A tyrosine on one of the target's helices is the landmark of this site, its ring sitting beside a broad hydrophobic patch of β-sheet. The target is a DUF3089 domain-containing protein from Bacteroides, and its partner is a 91-residue minibinder. All structures and binding outcomes here are computed predictions, not measurements.

Target sequence: MWYAERNDQGDGVDVFYIPSTWEFDWKTSDSLVSHYADPSLPEHRVHMETEMAKVTEYMASGNNFYSPHYRNITLDSWATFNEDTIARRYMDVSFKDVKAAFRHFLINYNQGRPFILAGFSQGGKSVVELMKHLSEEERKRMIATYVFGIQGYSC

Starting binder: MTREELLEYAIEMLRRMPEFFREMFEEFVERLREEGEDVEDVELENYQVLFNGEGELIMVQIIRFNANGGREVDVYKDSEEVEEAFLEIMR

Computed backbone of the complex, before any changes:
């Protein structure tokens, strides 16, 4: 599921933006605790969409903007301050969604154009992880990365 | 777009990013306050990485904000230092 804004001419730079997490742990319909946002739920999409709209104001003028909804790990996951727990939850689910969305973007929308990777908070971590998986050809087309809001938080 | 135009675009975005980073940091801090968190020690790291359109790394900028209004900026442009900074980000 996608938030996308395209220029009229389709000839600008593509921005692939990975949004932050805004959800806390929550109970599913079968009363299990989930550590992941559910993009099928409108209430989980609205916070990401508000973020995406704000970022569009800064980054999308004259460009193509693409941002995936994904099963990000919850704020409670980060609040554990347990690196192994955070990494496991993130890598098992969230980064798989991010990788799949990025591959889908490259195949179906990017069409070999130059691109920018950008992300906030967990989305920033996602940009860093994606850069580890770029082919040489993809890296040559990546003109910049903008990673913001990564780890400095402490309780 | 030509390579020069791509670079000019990326530089213009880099100039705008400090204000954008500050706005996003302020929203993040406000969210934490609403949840009852102590924000006194919150610090966010932000990275800007620029390539020349041929896959060559030309700049890394690291900006740190804290909740007390403190701001630190490190810029790496020397070929050896820029690579070391990039590898640290990728760690």
């Amino acid at each position: 599921m996608w938030y996308a804004e395209r220029n009229d001419q389709g000839d600008g730079v593509d921005v692939f933006y990975i949004p932050s997490t805004w959800e806390f742990d929550w109970k599913t319909s079968d009363s299990l605790v989930s550590h992941y946002a559910d993009p099928s739920l409108p209430e989980h999409r609205v916070h990401m969409e508000t973020e995406m709209a704000k970022v569009t104001e800064y980054m999308a003028s004259g460009n193509n903007f693409y941002s995936p909804h994904y099963r990000n790990i919850t704020l409670d996951s980060w609040a554990t301050f347990n690196e192994d727990t955070i990494a496991r939850r993130y890598m098992d689910v969230s980064f798989k969604d991010v990788k799949a969305a990025f591959r889908h973007f490259l195949i179906n929308y990017n069409q070999g154009r130059p691109f920018i990777l950008a992300g906030f908070s967990q989305g920033g971590k996602s940009v860093v992880e994606l850069m580890k998986h770029l082919s040489e050809e993809e890296r040559k087309r990546m003109i910049a990365t903008y990673v913001f809001g990564i780890q400095g938080y402490s309780c | 777009m030509t390579r020069e135009e791509l670079l000019e675009y990326a530089i213009e975005m880099l100039r705008r990013m400090p204000e954008f980073f500050r706005e996003m940091f302020e929203e993040f801090v406000e969210r934490l306050r609403e949840e009852g968190e102590d924000v006194e020690d919150v610090e966010l790291e932000n990275y800007q990485v620029l390539f020349n359109g041929e896959g060559e790394l030309i700049m890394v900028q690291i900006i740190r904000f804290n909740a007390n209004g403190g701001r630190e900026v490190d810029v790496y442009k020397d070929s050896e230092e820029v690579e070391e900074a990039f590898l640290e980000i990728m760690r």

That tyrosine is target Y58, and M13, R16, F20 and E23 from the binder's first helix gather around it. The binder's first strand pairs with the target's sheet through backbone hydrogen bonds to I143, T145, V147 and G149. From the second helix, binder F86 and M90 rest against target M131.

## Design 1: E43H+L44E

E43H+L44E is predicted to leave binding essentially unchanged. Early in the binder's first strand, E43 only grazes the target, whereas H43 hydrogen-bonds to target G152 and S154. E44 stays against target G149 and bonds to Q151. Meanwhile, the salt bridge from binder E27 to target K54 disappears, so gains and losses may cancel. Neither substitution is kept.

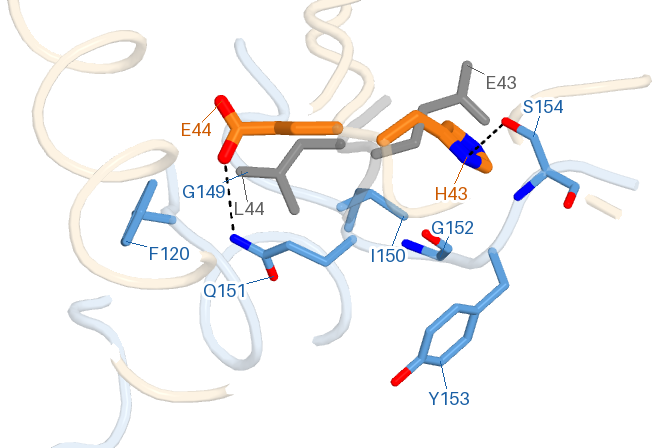
E43H+L44E near target G149, Q151, G152 and S154, with old side chains in gray, new ones in orange and target residues in blue. Dashes in these pictures mark polar contacts in a single prediction; the text goes by what most predictions agree on, which may be fewer bonds.

## Design 2: F28Y

F28Y makes no appreciable difference to predicted binding. This first-helix phenylalanine lies against target F120. Tyrosine preserves that contact, reaches target W22, L75 and I150, and hydrogen-bonds to S121 and the T21 backbone. The cost of stripping water from the hydroxyl may offset those bonds, and the starting design stands.

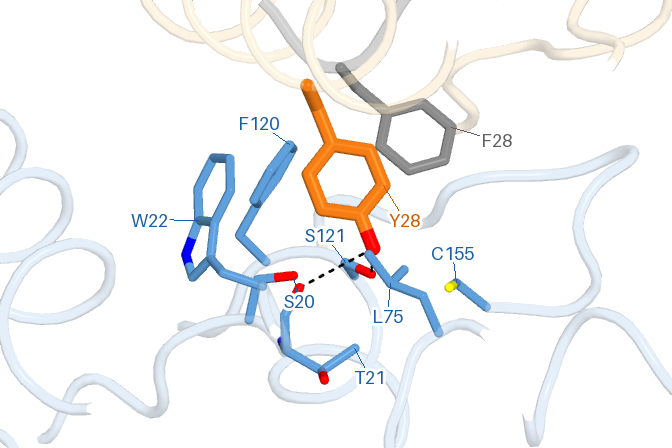
F28Y among target T21, W22, L75, F120 and S121.

## Design 3: M13V+R91S

With M13V+R91S, predicted binding holds steady. The shorter valine still touches target M59 and Y146 but no longer reaches Y58. At the binder's C-terminus, serine gives up the arginine's faint contact with target K132. Both losses seem affordable here, though the pair is not carried forward.

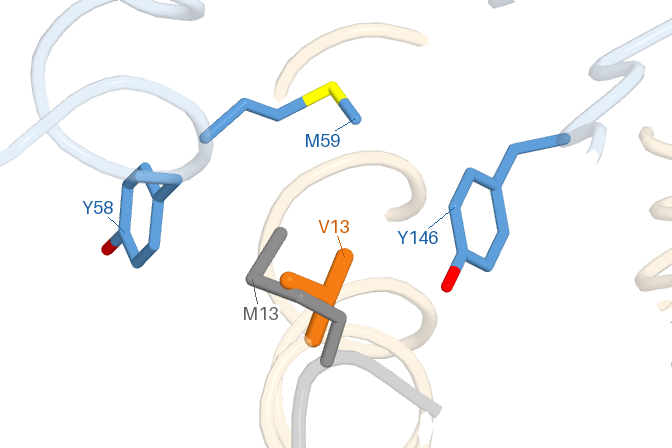
M13V beside target Y58, M59 and Y146.

## Design 4: F20I+V49R

F20I+V49R is predicted to weaken binding severely and is discarded. Binder F20 normally fits against target V55, Y58 and F148, while the V49 backbone pairs with target T145. The variant cannot be placed reliably, so its contacts are unknown. Removing the ring or putting a charge beside a hydrophobic surface could each do harm, and this design cannot separate them.

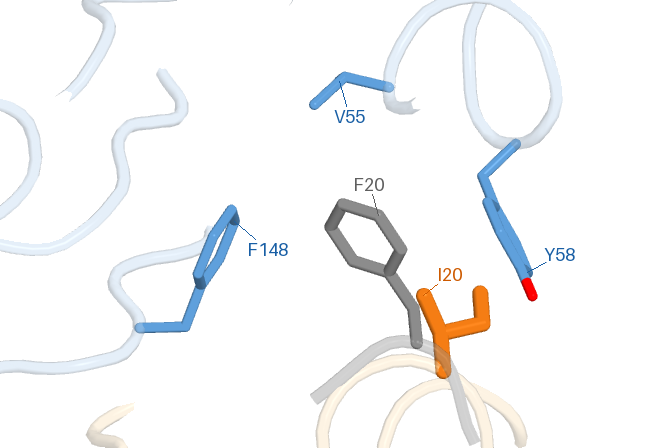
F20I laid onto the earlier design's pose, with target V55, Y58 and F148.

## Design 5: E23V+E27A

E23V+E27A has little effect on predicted binding. On the first helix, E23 hydrogen-bonds to target Y58 and E27 forms the salt bridge with target K54; their replacements merely brush those residues. Such polar pairs compete with water, which may explain why they seem dispensable. The best design so far keeps its glutamates.

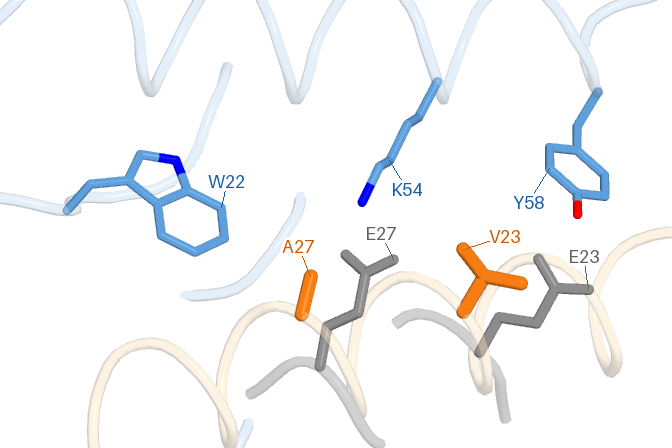
E23V+E27A opposite target W22, K54 and Y58.

## Design 6: L14Q+F51Y

Predicted binding stays about level with L14Q+F51Y. Binder position 14 goes from skimming target Y146 to bonding with it through the backbone. Y51 retains the phenylalanine's contacts with target M142 and I143, and adds A144 and a hydrogen bond to T145. Binder L6 slips off target I143, however. The extra contacts bring no evident net gain, and the pair is set aside.

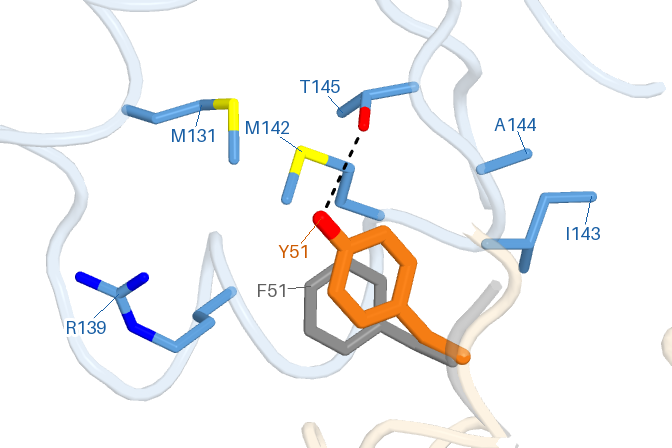
F51Y alongside target M142, I143, A144 and T145.

## Design 7: F86A

F86A is predicted to diminish binding. The second-helix phenylalanine leans on target M131, and alanine makes no lasting contact in its place. Since this is a lone substitution, it suggests that bulk here is useful, either to cover the methionine or to brace the binder's own fold. Alanine is not adopted.

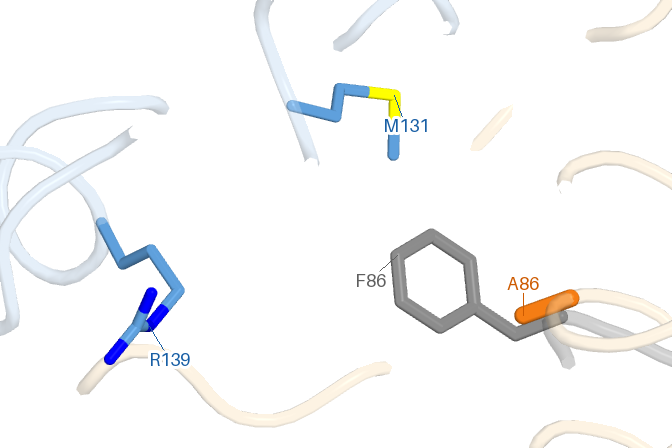
F86A near target M131 and R139.

## Design 8: G55W+M90E

G55W+M90E is predicted to weaken binding and is dropped. Binder G55 sits in a loop just within reach of target R139 and K140, while M90 lies against target M131 and K132. No dependable arrangement emerges for the variant. Tryptophan might crowd the loop, or glutamate might spoil a hydrophobic contact, but neither can be singled out.

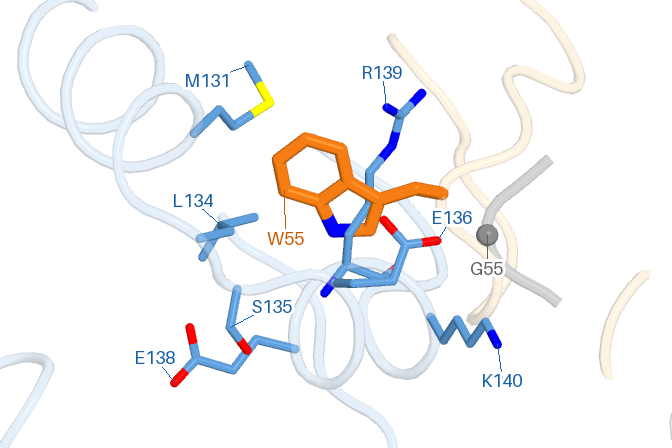
G55W superimposed on the earlier design's pose, near target R139 and K140.

## Design 9: L6R+E43S

L6R+E43S is predicted to strengthen binding and becomes the best design so far. Binder L6 touches target P114 and I143, whereas R6 lies against G12, in a loop whose nearby aspartates could suit a positive charge. S43 turns a marginal contact into backbone pairing with target Q151, apparently extending the shared sheet. Either substitution could account for the gain, which comes despite losing the E27 salt bridge to target K54.

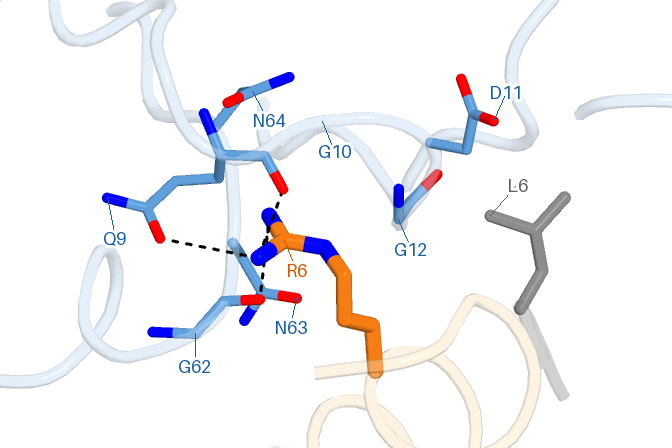
L6R with the old binder laid onto the new pose, near target G10, D11 and G12.

## Design 10: R16W

Added to this new background, R16W is predicted to diminish binding. The arginine hardly reaches target Y58, while tryptophan settles against it. Yet binder M13 loses that same tyrosine, and L44 leaves target G149. The large ring may displace useful packing, so R16 stays.

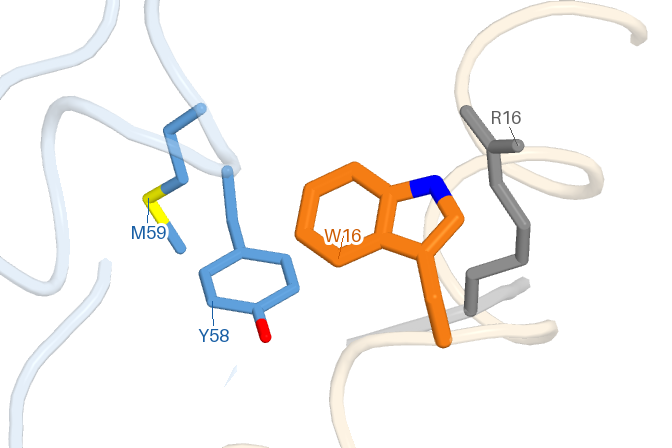
R16W next to target Y58 and M59.

## Design 11: F25Y

F25Y is predicted to weaken binding. In the best design so far, this first-helix phenylalanine touches target I150, but tyrosine holds no stable contact with the target. A hydroxyl is probably unwelcome in these nonpolar surroundings, and F25 is retained.

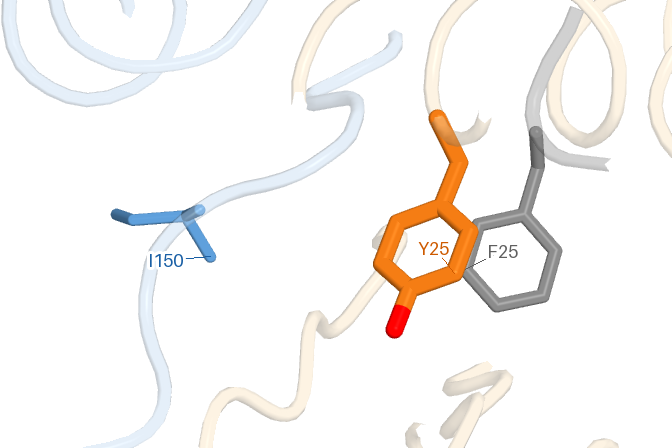
F25Y with target I150.

## Design 12: M17W

M17W leaves predicted binding much as it is. Binder M17 contacts target Y58, M59 and Y146, and its backbone bonds to Y58. Tryptophan trades Y146 for target F148 and loses that bond, while binder M13 comes off the tyrosine at target position 58. The site seems to accept a larger hydrophobe without rewarding it, so methionine remains.

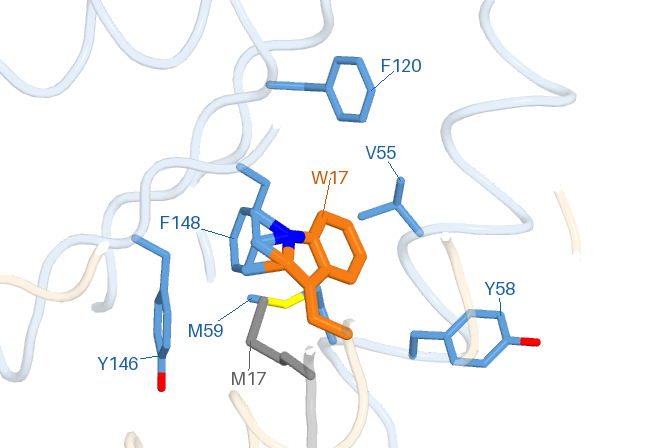
M17W amid target Y58, M59, Y146 and F148.

## Design 13: V49F+F86Y

V49F+F86Y is predicted to boost binding, and both substitutions are carried forward. F49 keeps the valine's backbone pairing with target T145 and now reaches M131, which Y86 touches just as F86 does. Elsewhere, binder Y9 gains a hydrogen bond to the target's Y58 backbone. Aromatic rings sit well against methionine, so fuller burial of target M131 is a plausible cause, although the credit belongs to the pair.

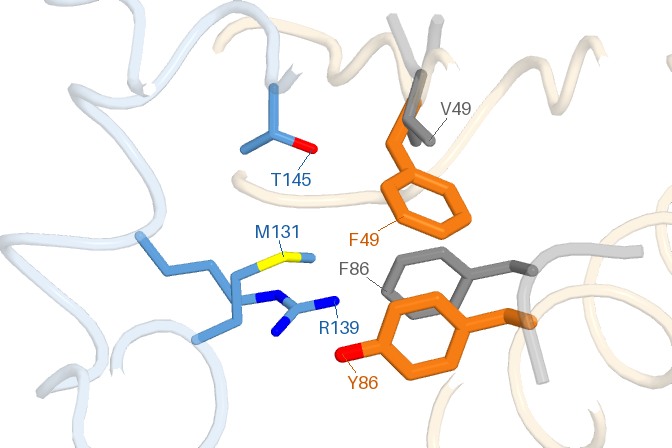
V49F+F86Y around target M131, R139 and T145.

## Design 14: Y47V

Y47V is predicted to strengthen binding further and joins the best design so far. Valine gives up the tyrosine's packing against target V147 but preserves the backbone pairing. Nearby, binder N46 gains a hydrogen bond to that residue's backbone, and L44 takes over target F120 from binder M24 and F28. As a β-branched residue, valine favors strand geometry and may help this stretch seat itself.

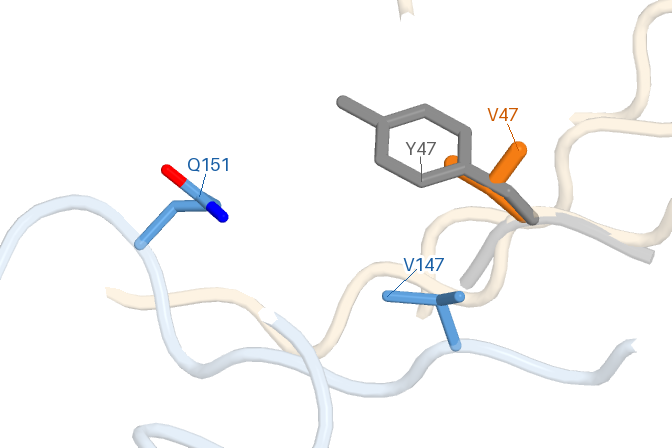
Y47V across from target V147 and Q151.

## Design 15: L14F

L14F is predicted to diminish binding. By now binder L14 nestles against target I116 and Y146, with a backbone hydrogen bond to the latter. Phenylalanine touches both and adds target V15, but the bond is lost, as are the contacts of binder R6 with target G12 and binder M13 with target Y58. The ring may nudge the helix out of place, and leucine is kept.

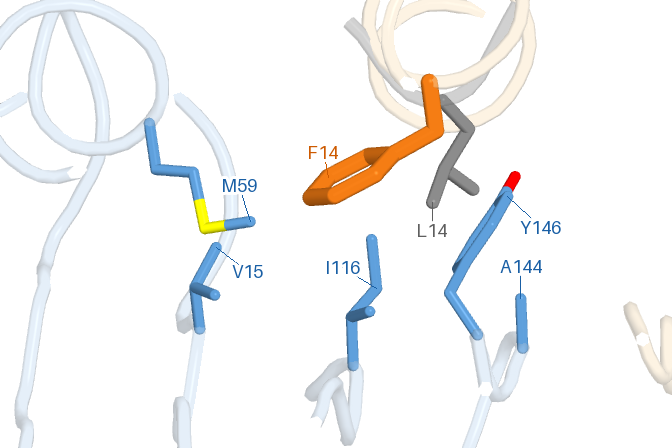
L14F against target V15, I116 and Y146.

## Design 16: M13L

M13L is predicted to weaken binding and is not taken up. Binder M13 both touches and hydrogen-bonds to target Y58, whereas leucine has no persistent target contact. Valine also loses Y58 in design 3 without a clear penalty, but there it still touches target M59 and Y146. Losing contact altogether may be what matters, though the different backgrounds limit the comparison.

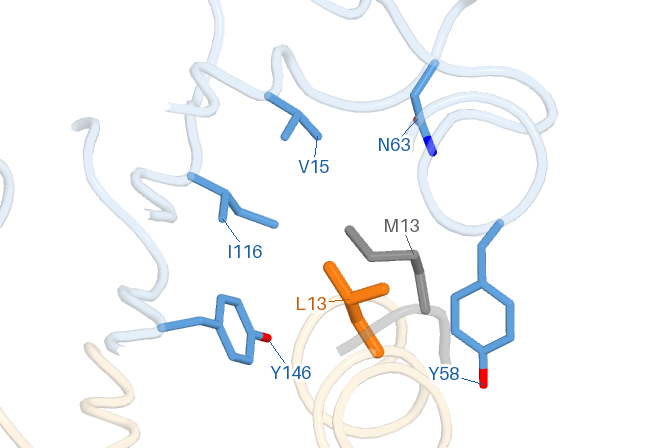
M13L near target Y58, N63, I116 and Y146.

## The overall best design

Design 14, carrying L6R+E43S+Y47V+V49F+F86Y, is the best overall and is predicted to bind far more strongly than the start.

Final binder: MTREERLEYAIEMLRRMPEFFREMFEEFVERLREEGEDVEDVSLENVQFLFNGEGELIMVQIIRFNANGGREVDVYKDSEEVEEAYLEIMR

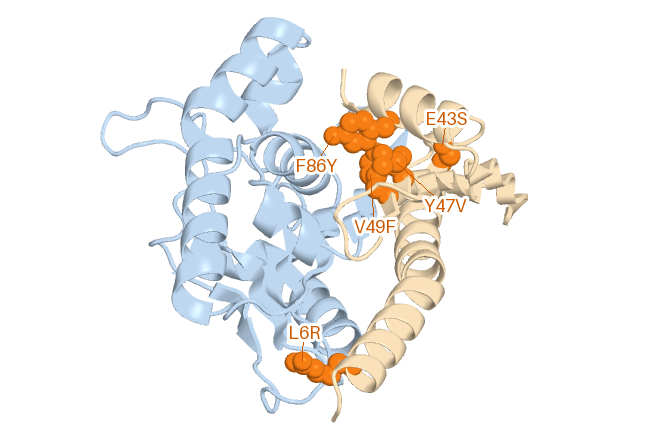
The whole final complex, with the target in pale blue, the binder in pale orange and side chains that differ from the start as orange spheres.

The predictions favor a binder strand, spanning positions 43 to 51, that pairs its backbone with the target from Q151 to I143. Valine is preferred to tyrosine at binder position 47. Serine at 43 is favored together with arginine at 6, which lies along the target loop from G10 to G12. Around target M131, the preferred arrangement is aromatic rings at binder positions 49 and 86, with M90 alongside.

On the first helix, the predictions favor a closely fitted hydrophobic face. Binder M13, M17 and F20 surround target Y58, binder L14 meets target I116 and Y146, and binder F21 and F25 cover target F148 and I150, respectively. Added hydrogen bonds at binder positions 28 and 51 bring no clear benefit, and the glutamates at 23 and 27 appear optional.

The binder changes to avoid, by these predictions, are bulky rings at 14 and 16, leucine at 13, a hydroxyl on the ring at 25 and truncation at 86. Charges at 49 and 90 are also suspect, as are isoleucine at 20 and tryptophan at 55, though each is seen only as half of a pair.